# Antibody Fv variants against a bacterial HicB-like antitoxin

The target is a bacterial HicB-like antitoxin of toxin-antitoxin system domain-containing protein.

Target sequence: MKEYHINIFYSEEDGGYIADIPDLDSCSAFGATPEEALREVERAKAAWIEAAKEAGKPIPPPRYRPVIYQVGR

Starting Fv, with heavy (HC) and light (LC) chains each numbered sequentially: VH: EVQLVESGAEVKKPGSSVKVSCKASGGSFRLYVVSWVRQAPGQGLEWMGRIILLFDSTRYAQKFQGRVTITADESTSTAYMELSSLRSEDTAVYYCARNDMPVGAGALAYWGQGTTVTVSS VL: QSALTQPASVSGSLGQSVTISCTGTSSDIGGRDVRSWYQQHPGKAPNLMIYDTTRASGVSNRFSGSKSGNTASLTISGLQAEDEADYYCSSTRYALYAVFGGGTKLTVL

Predicted complex (target, then binder):
């Protein structure tokens, strides 16, 4: 089964790490470390899916693919 | 359907505390974020803070840090906001609101009816 | 924390269109700094109109949202008397904070 892609990055504005799941609208989390952010976003993913099922909303399939850019062009 | 019902209006003296409740119905309470927003008479909306029940995580606006405490009781699907050391400028309508999506960024899709808190001598 | 700037008031005649701007100071990271719009009639709780650029459930298609850089815009077409209200934008940062703009009073002439 295909897994959801997770972006993890440091946000200087927020003073910590953001974990974000592009395929799931508003599914993101914050942590003081990358490991914490990952743990929190996995919990957020589970909650997101459960809430969508409860509300009868469609659950998007994993389809996000990172884009590779050529630097210096 | 999600509904948020807040506790009744309160009249308080300066220096005291107030605790407003917000009972949620229509959905899994623990999966969502509950926020508190206030509005002084004739003024705009002011975000106070929020609780994420799934993580037992709270965050407060800097202005209220140290005076506000947000808690929740999952067994009764009720969130609470307590504001201490009340001043006359804390006179406002206090709203609870819930997002439409669990955790993370999201708009406040559901609002309580508001609780009027009046702080006077 | 970020600040949001809205005009204090806007006006328009019945049947016309108006646009309310909301300009922030924070940069979008991965498109996840979400702007939303709320309508508030006197004595009532705010009502969510636009989440990002999508209309909330039950909101008339006369309301539309757009975003360019640090500025979100709410456009109301075919103005009706009932559109006279206060309008607030908000910004939400990754479940950390929300902030509201100062609000815009819309007068329908």
């Amino acid at each position: 089964m295909k897994e959801y892609h997770i972006n993890i990055f440091y946000s200087e504005e927020d003073g910590g790490y953001i974990a974000d799941i592009p395929d799931l609208d508003s599914c993101s989390a914050f942590g003081a470390t990358p490991e914490e952010a990952l743990r929190e976003v996995e919990r957020a993913k589970a909650a997101w899916i459960e809430a969508a099922k409860e509300a009868g909303k469609p659950i998007p399939p994993p389809r996000y693919r990172p884009v590779i850019y050529q630097v210096g062009r | 359907e999600v509904q948020l019902v807040e506790s009744g209006a309160e009249v308080k003296k300066p220096g005291s505390s107030v605790k407003v409740s917000c009972k949620a119905s229509g959905g899994s309470f623990r999966l969502y974020v509950v926020s508190w927003v206030r509005q002084a008479p004739g003024q705009g909306l002011e975000w106070m803070g929020r609780i994420i029940l799934l993580f037992d995580s709270t965050r407060y606006a800097q202005k209220f840090q140290g005076r506000v405490t947000i808690t929740a009781d999952e067994s009764t699907s009720t969130a609470y906001m307590e504001l201490s050391s009340l001043r006359s400028e804390d006179t406002a309508v206090y709203y609870c609101a819930r997002n439409d999506m669990p955790v993370g960024a999201g708009a406040l899709a559901y609002w309580g009816q508001g609780t009027t808190v009046t702080v006077s001598s | 924390q970020s600040a949001l700037t809205q005009p204090a008031s806007v006006s328009g005649s019945l049947g016309q269109s108006v646009t309310i701007s909301c300009t922030g100071t924070s940069s979008d990271i991965g498109g996840r700094d979400v702007r939303s719009w709320y309508q508030q009639h006197p004595g009532k709780a705010p009502n969510l109109m636009i989440y990002d650029t999508t209309r909330a459930s039950g909101v008339s298609n006369r309301f539309s949202g757009s975003k360019s850089g640090n500025t979100a815009s709410l456009t109301i077409s075919g103005l009706q008397a009932e559109d006279e209200a206060d309008y607030y934008c908000s910004s939400t940062r990754y479940a950390l904070y929300a902030v509201f703009g100062g609000g815009t009073k819309l007068t329908v002439l």

Every structure and every effect on binding described here is a computational prediction, not a measurement.

## 1. HC A105→G / LC Y94→K

The double swap HC A105→G / LC Y94→K is predicted to be damaging, so the starting design remains the incumbent. There, the HC A105 backbone hydrogen-bonds to target S26, and LC Y94 rests on target strand residues F9 and I18. Lysine is plausibly a poor partner for that hydrophobic patch, but the candidate cannot be placed reliably, and the swaps are not separated.

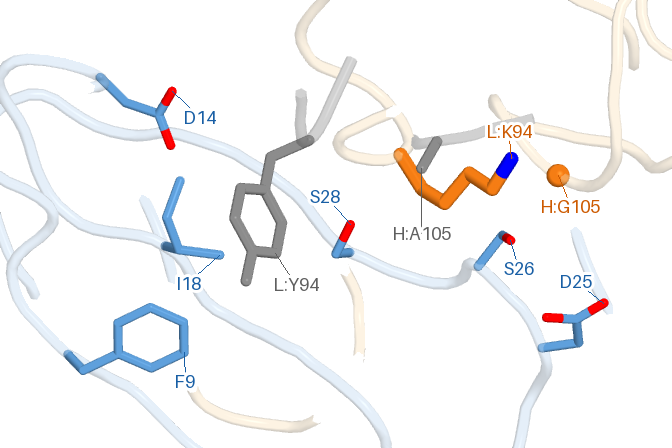
LC Y94→K / HC A105→G, with old side chains in gray, new ones in orange, and target F9, D14, I18, D25, S26 and S28 in blue. These views use one predicted model apiece and draw its polar contacts as dashes; the description keeps to bonds found in a majority of the models.

## 2. HC D100→L / LC R32→Y

HC D100→L / LC R32→Y comes out behind in the prediction and is dropped. In the incumbent, HC D100 grazes target K57, while LC R32 forms a salt bridge with target D20. Both swaps remove a charge, but without a trustworthy model of the new complex, the loss cannot be assigned to either.

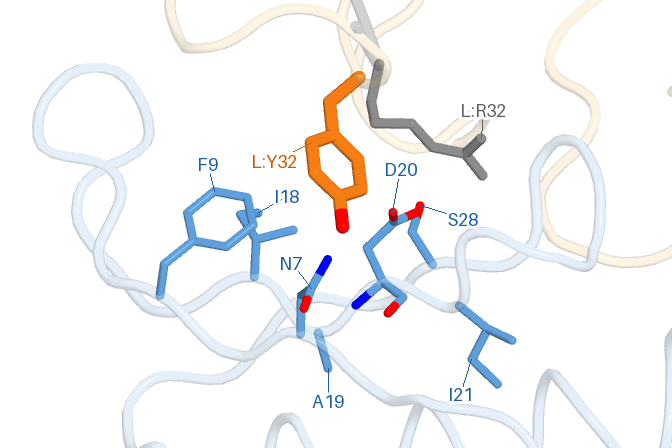
LC R32→Y, superposed on the incumbent's pose, with target N7, F9, I18, A19, D20, I21 and S28.

## 3. HC V103→H / LC R93→N

The calculation disfavors HC V103→H / LC R93→N, and the incumbent stands. Beforehand, HC V103 lies against target A44, and LC R93 pairs with acidic target residues E13 and D14. The candidate's binding geometry is uncertain. A larger, polar histidine beside the helix, the loss of the arginine's charge, or both could be responsible.

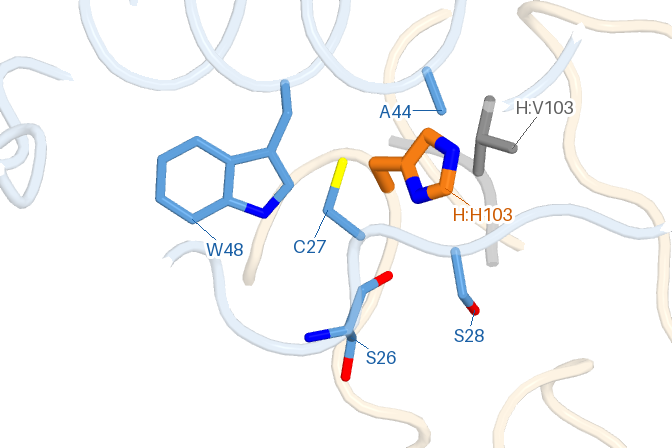
HC V103→H with target S26, C27, S28, A44 and W48.

## 4. HC F55→L

HC F55→L is predicted to be strongly advantageous and gives the new incumbent. The phenylalanine in CDR-H2 contacts target helix residues R43 and A44; leucine keeps both and adds A47. Elsewhere, HC L31 gains packing against target E54, HC L54 reaches target A47, and LC R93 hydrogen-bonds to target S11. These gains suggest that the smaller side chain lets the Fv settle more closely against an alanine-rich helix face.

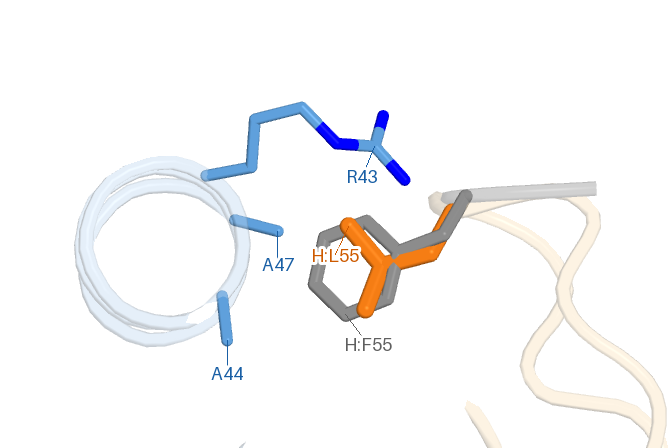
HC F55→L with target R43, A44 and A47, the previous binder superposed on the new pose.

## 5. HC L55→F / LC Y97→S

With HC L55→F / LC Y97→S, the candidate falls far behind in the prediction and is discarded. The restored phenylalanine loses target A47, whereas LC position 97 only brushes target D14 as either residue. CDR-H1 contacts also rearrange: HC S28 gains a hydrogen bond to target E54, but HC R30 loses its salt bridge there. Candidate 4 makes the reversion the likelier cause, although the serine may contribute.

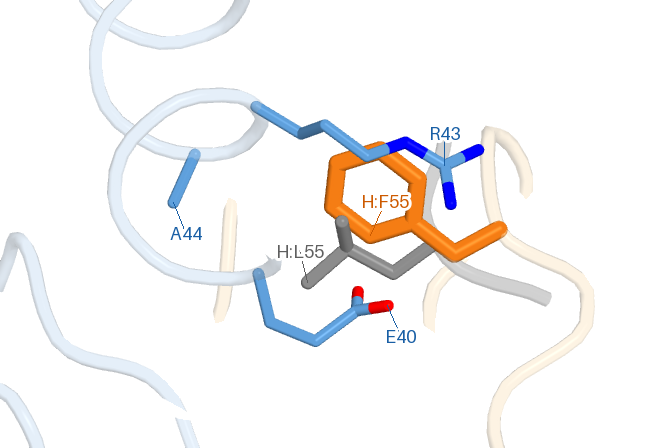
HC L55→F with target E40, R43 and A44, the previous binder superposed on the new pose.

## 6. HC L54→I

HC L54→I is predicted to be tolerated, with essentially no change, and the incumbent keeps its leucine. Leucine touches target A47 and A51, while isoleucine retains only A47. A backbone hydrogen bond from LC S2 to target E13 also disappears. An aliphatic side chain of the same size appears to serve about equally well despite these losses.

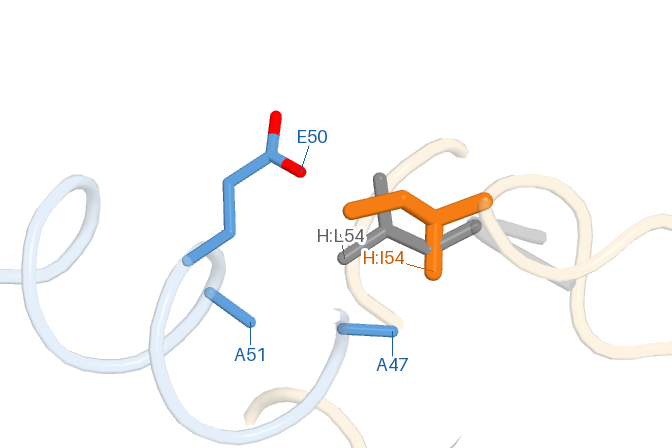
HC L54→I with target A47, E50 and A51.

## 7. LC Y94→G

The single swap LC Y94→G is predicted to be very harmful and is not kept. This CDR-L3 tyrosine covers target strand residues F9, I18 and D20; with glycine, no dependable arrangement of the complex emerges. The ring probably anchors the Fv by burying hydrophobic surface, and glycine may also loosen the loop. This reading fits candidate 1, which likewise lacks the ring.

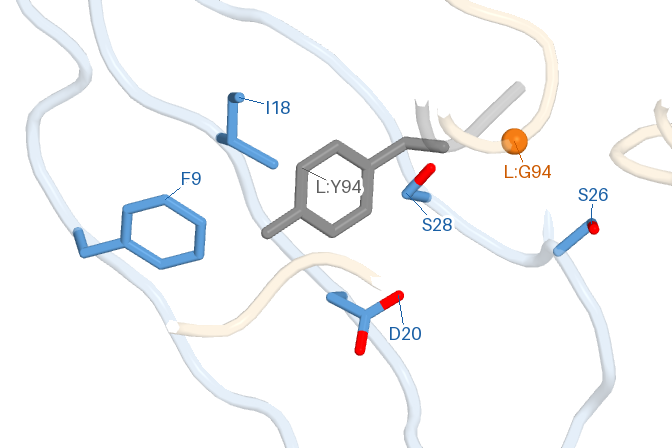
LC Y94→G with target F9, I18, D20, S26 and S28.

## 8. HC L31→N

HC L31→N is strongly disfavored by the calculation, so leucine stays. From CDR-H1, it spans target helix residues A51, E54 and A55. Asparagine keeps A51 and hydrogen-bonds to E54, but HC R30 loses its salt bridges to target E50 and E54, and HC L54 leaves target A51. The new polar contact apparently cannot repay the lost packing and charge pairing.

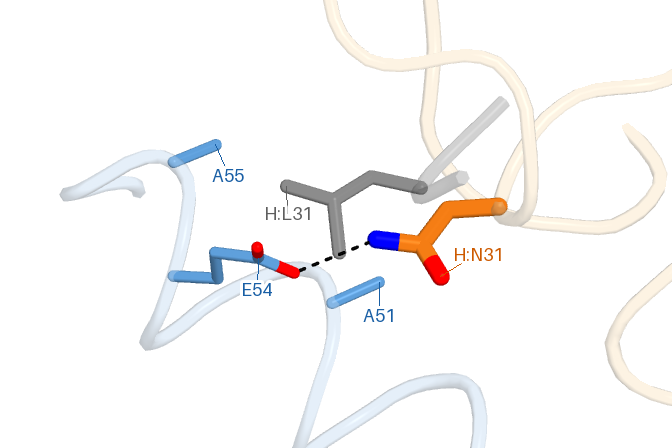
HC L31→N with target A51, E54 and A55.

## 9. LC Y51→T

The framework swap LC Y51→T is predicted to be damaging and is set aside. Tyrosine both leans on and hydrogen-bonds to target loop residue D25, whereas threonine makes no consistent contact. Although it retains a hydroxyl group, threonine is presumably too short to bring it to the carboxylate.

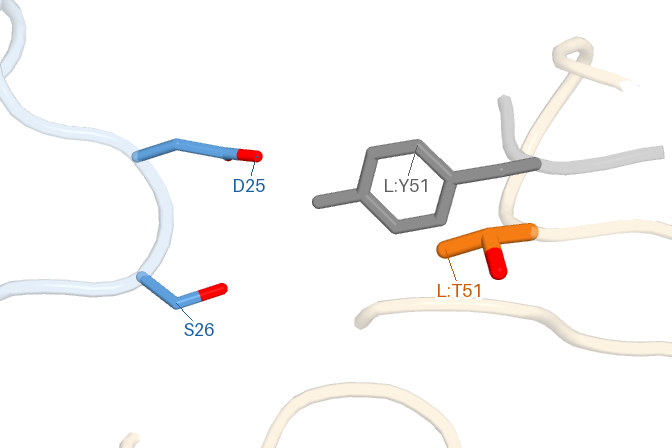
LC Y51→T with target D25 and S26.

## 10. HC L54→M / HC L55→F

The pair HC L54→M / HC L55→F comes out far behind in the prediction, leaving the incumbent unchanged. Methionine contacts target A47 but not A51, and phenylalanine again holds target R43 and A44 without A47. Since phenylalanine alone is much less favorable than leucine in the comparison of candidate 4, this result says little about methionine.

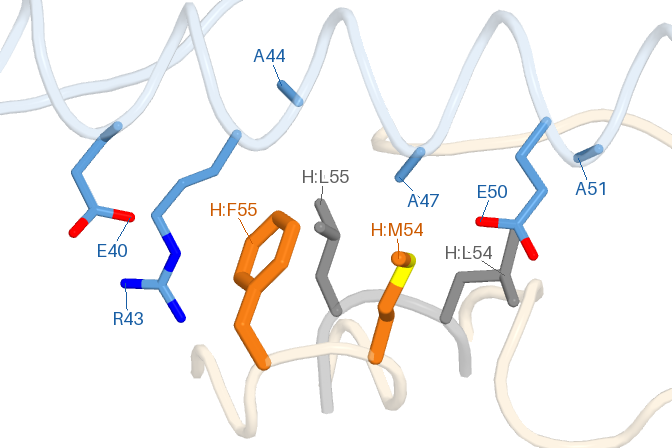
HC L54→M / HC L55→F with target E40, R43, A44, A47, E50 and A51.

## 11. HC D100→R

HC D100→R is predicted to be highly damaging and is rejected. In the current incumbent, this CDR-H3 aspartate forms a salt bridge with target K57; the candidate has no reliable placement. Arginine would put a positive charge near the lysine, but the loss of aspartate itself may be what matters, as the neutral leucine in candidate 2 also accompanies a decline.

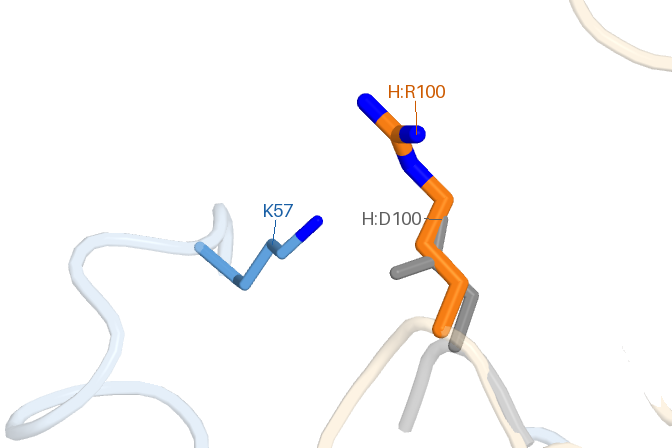
HC D100→R, superposed on the incumbent's pose, with target K57.

## 12. HC L31→Y

The calculation disfavors HC L31→Y, and leucine is retained. Tyrosine keeps target A51 and E54 and adds packing and a hydrogen bond at E50, but gives up A55. As with asparagine, HC R30 loses its salt bridge to target E54, and HC L54 loses target A51. Leucine may suit this site partly because it leaves its neighbors' contacts intact.

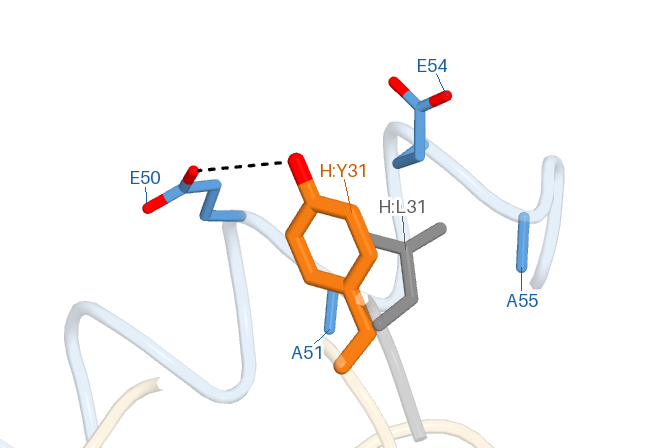
HC L31→Y with target E50, A51, E54 and A55.

## 13. LC G30→S

LC G30→S is predicted to be harmless but offers no clear gain, so it is not carried forward. Glycine only skims target F9, and serine has no persistent contact. Nearby, LC D28 loses both a hydrogen bond to target S11 and an unfavorable approach to the like-charged target D14, changes that may offset each other.

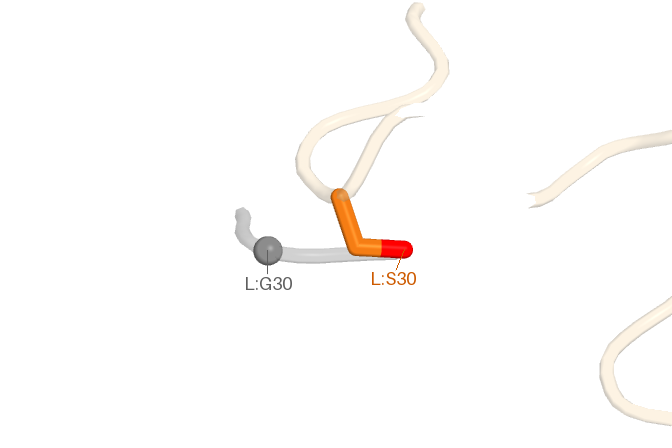
LC G30→S, with no target residue near enough to be drawn.

## 14. HC L54→W

The candidate bearing HC L54→W comes out behind in the prediction and is dropped. Despite its size, tryptophan contacts only target A47, where leucine also reaches A51, and LC R93 loses its hydrogen bond to target S11. Isoleucine gives up A51 without penalty, so the bulk of the rigid ring is a likelier explanation than that missing contact.

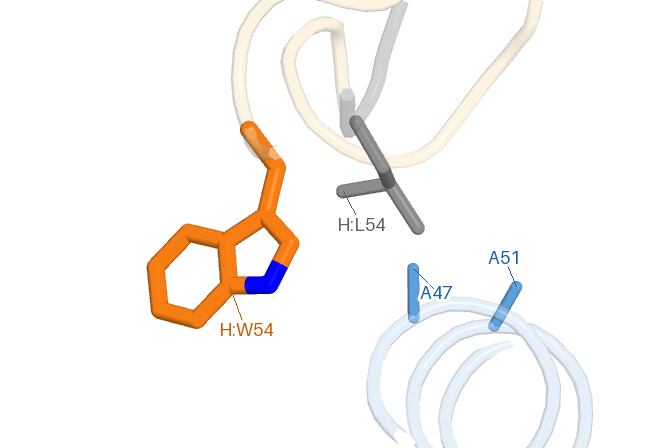
HC L54→W with target A47 and A51.

## 15. HC V33→T / HC L54→M

HC V33→T / HC L54→M is favored by the calculation, and both swaps enter the incumbent. Methionine, here beside HC L55, preserves the contacts with target A47 and A51 and extends to E50. HC position 33 has no stable target contact before or after, and LC D28 moves away from target S11 and D14. A flexible methionine may follow the helix surface better, but an indirect contribution from threonine cannot be excluded.

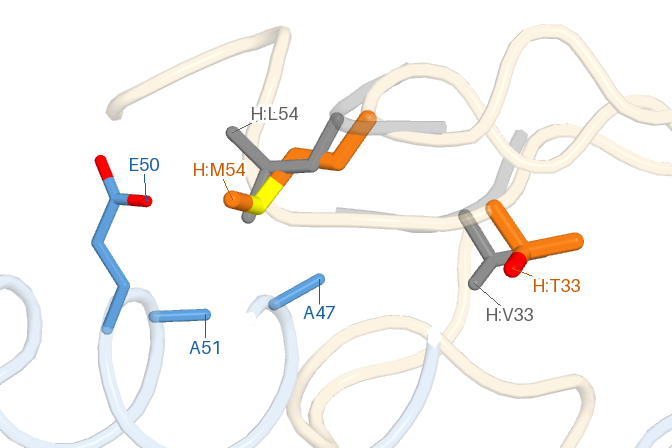
HC V33→T / HC L54→M with target A47, E50 and A51.

## 16. LC R32→Y

On its own, LC R32→Y is predicted to be helpful and is carried forward. Arginine forms a salt bridge with target D20 and touches P22; tyrosine instead hydrogen-bonds to target E13. Target D25 also gains packing from HC A105 and a salt bridge from LC R35, which may outweigh the lost ion pair. In hindsight, this points to HC D100→L as the liability in candidate 2, although the backgrounds differ.

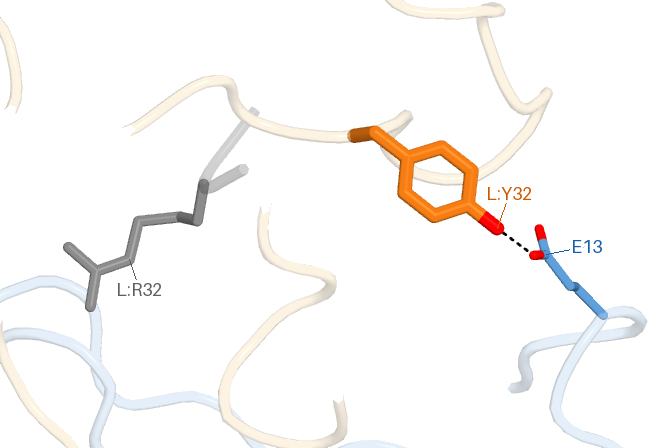
LC R32→Y with target E13, the previous binder superposed on the new pose.

## 17. HC D100→T

HC D100→T is predicted to be very harmful, so aspartate remains. In this incumbent it makes only a glancing contact with target K57, and threonine makes no lasting one. HC A105 also loses target D25, and LC A95 loses target S26. The direct contact does not explain so large an effect. Because every candidate replacing this aspartate fares worse, it may help maintain the shape of CDR-H3.

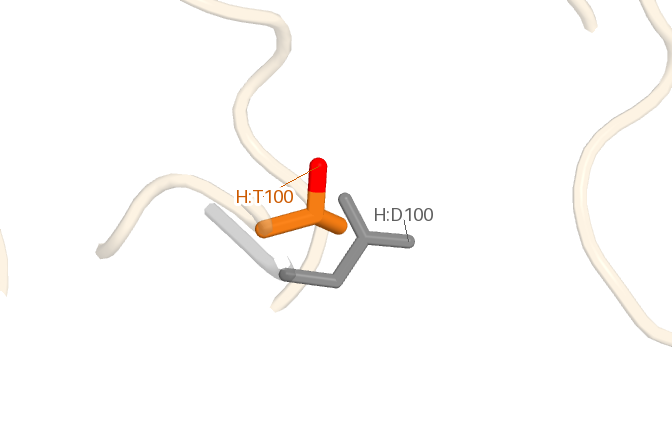
HC D100→T, with no target residue close enough to appear.

## 18. HC Y32→W / HC G104→L

The calculation strongly disfavors HC Y32→W / HC G104→L, and neither swap is kept. HC Y32 lightly touches target A55, while tryptophan finds no steady partner. HC G104 grazes target S26, whereas leucine lies against target A44. LC Q1 and S2 gain backbone hydrogen bonds to target E13, but HC L31, M54 and A105 lose target A55, A51 and D25, respectively. Added bulk at either position may displace established packing.

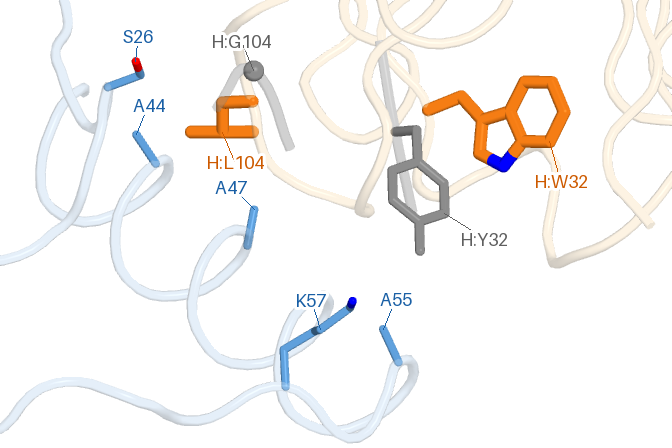
HC Y32→W / HC G104→L with target S26, A44, A47, A55 and K57.

## Final design and target preferences

The best design overall is candidate 16, which carries HC V33→T / HC L54→M / HC F55→L / LC R32→Y. It comes out far ahead of the start in the prediction, with a confidently modelled interface.

Final sequence: VH: EVQLVESGAEVKKPGSSVKVSCKASGGSFRLYTVSWVRQAPGQGLEWMGRIILMLDSTRYAQKFQGRVTITADESTSTAYMELSSLRSEDTAVYYCARNDMPVGAGALAYWGQGTTVTVSS VL: QSALTQPASVSGSLGQSVTISCTGTSSDIGGYDVRSWYQQHPGKAPNLMIYDTTRASGVSNRFSGSKSGNTASLTISGLQAEDEADYYCSSTRYALYAVFGGGTKLTVL

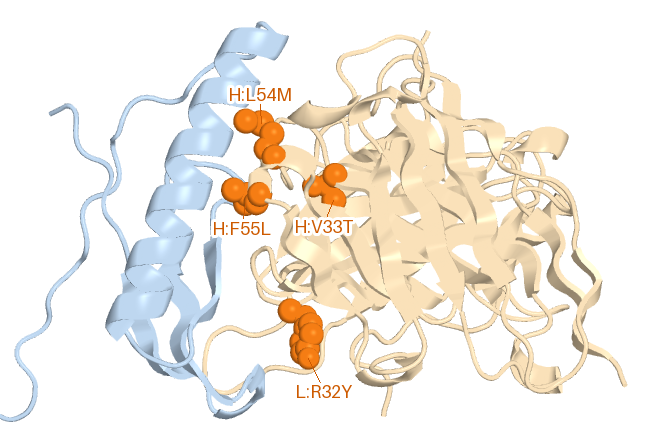
The final complex, with the target in pale blue, the binder in pale orange, and side chains that differ from the start as orange spheres.

Along the target helix from R43 to A55, the predictions favor nonaromatic hydrophobic side chains of moderate size: leucine at HC 31 and HC 55, and methionine at HC 54, whose benefit is seen only together with HC T33. Leucine and isoleucine are comparable at HC 54. HC P102 and V103 cover target W48, and HC R30 pairs with target E50 and E54, although none of these is varied alone.

On the target strands, the predictions favor aromatic LC Y94 over F9 and I18, with LC L96 alongside on target I18 and F30. The acidic target residues meet positive charges and long hydrogen-bond donors: LC R93 at E13 and D14, LC Y32 at E13, and LC R35 and Y51 at D25. Aspartate is preferred at HC 100 despite little direct contact.

The calculations argue against aromatic bulk at HC 31, 54 and 55, asparagine at HC 31, removing the rings of LC Y51 or Y94, and replacing HC D100.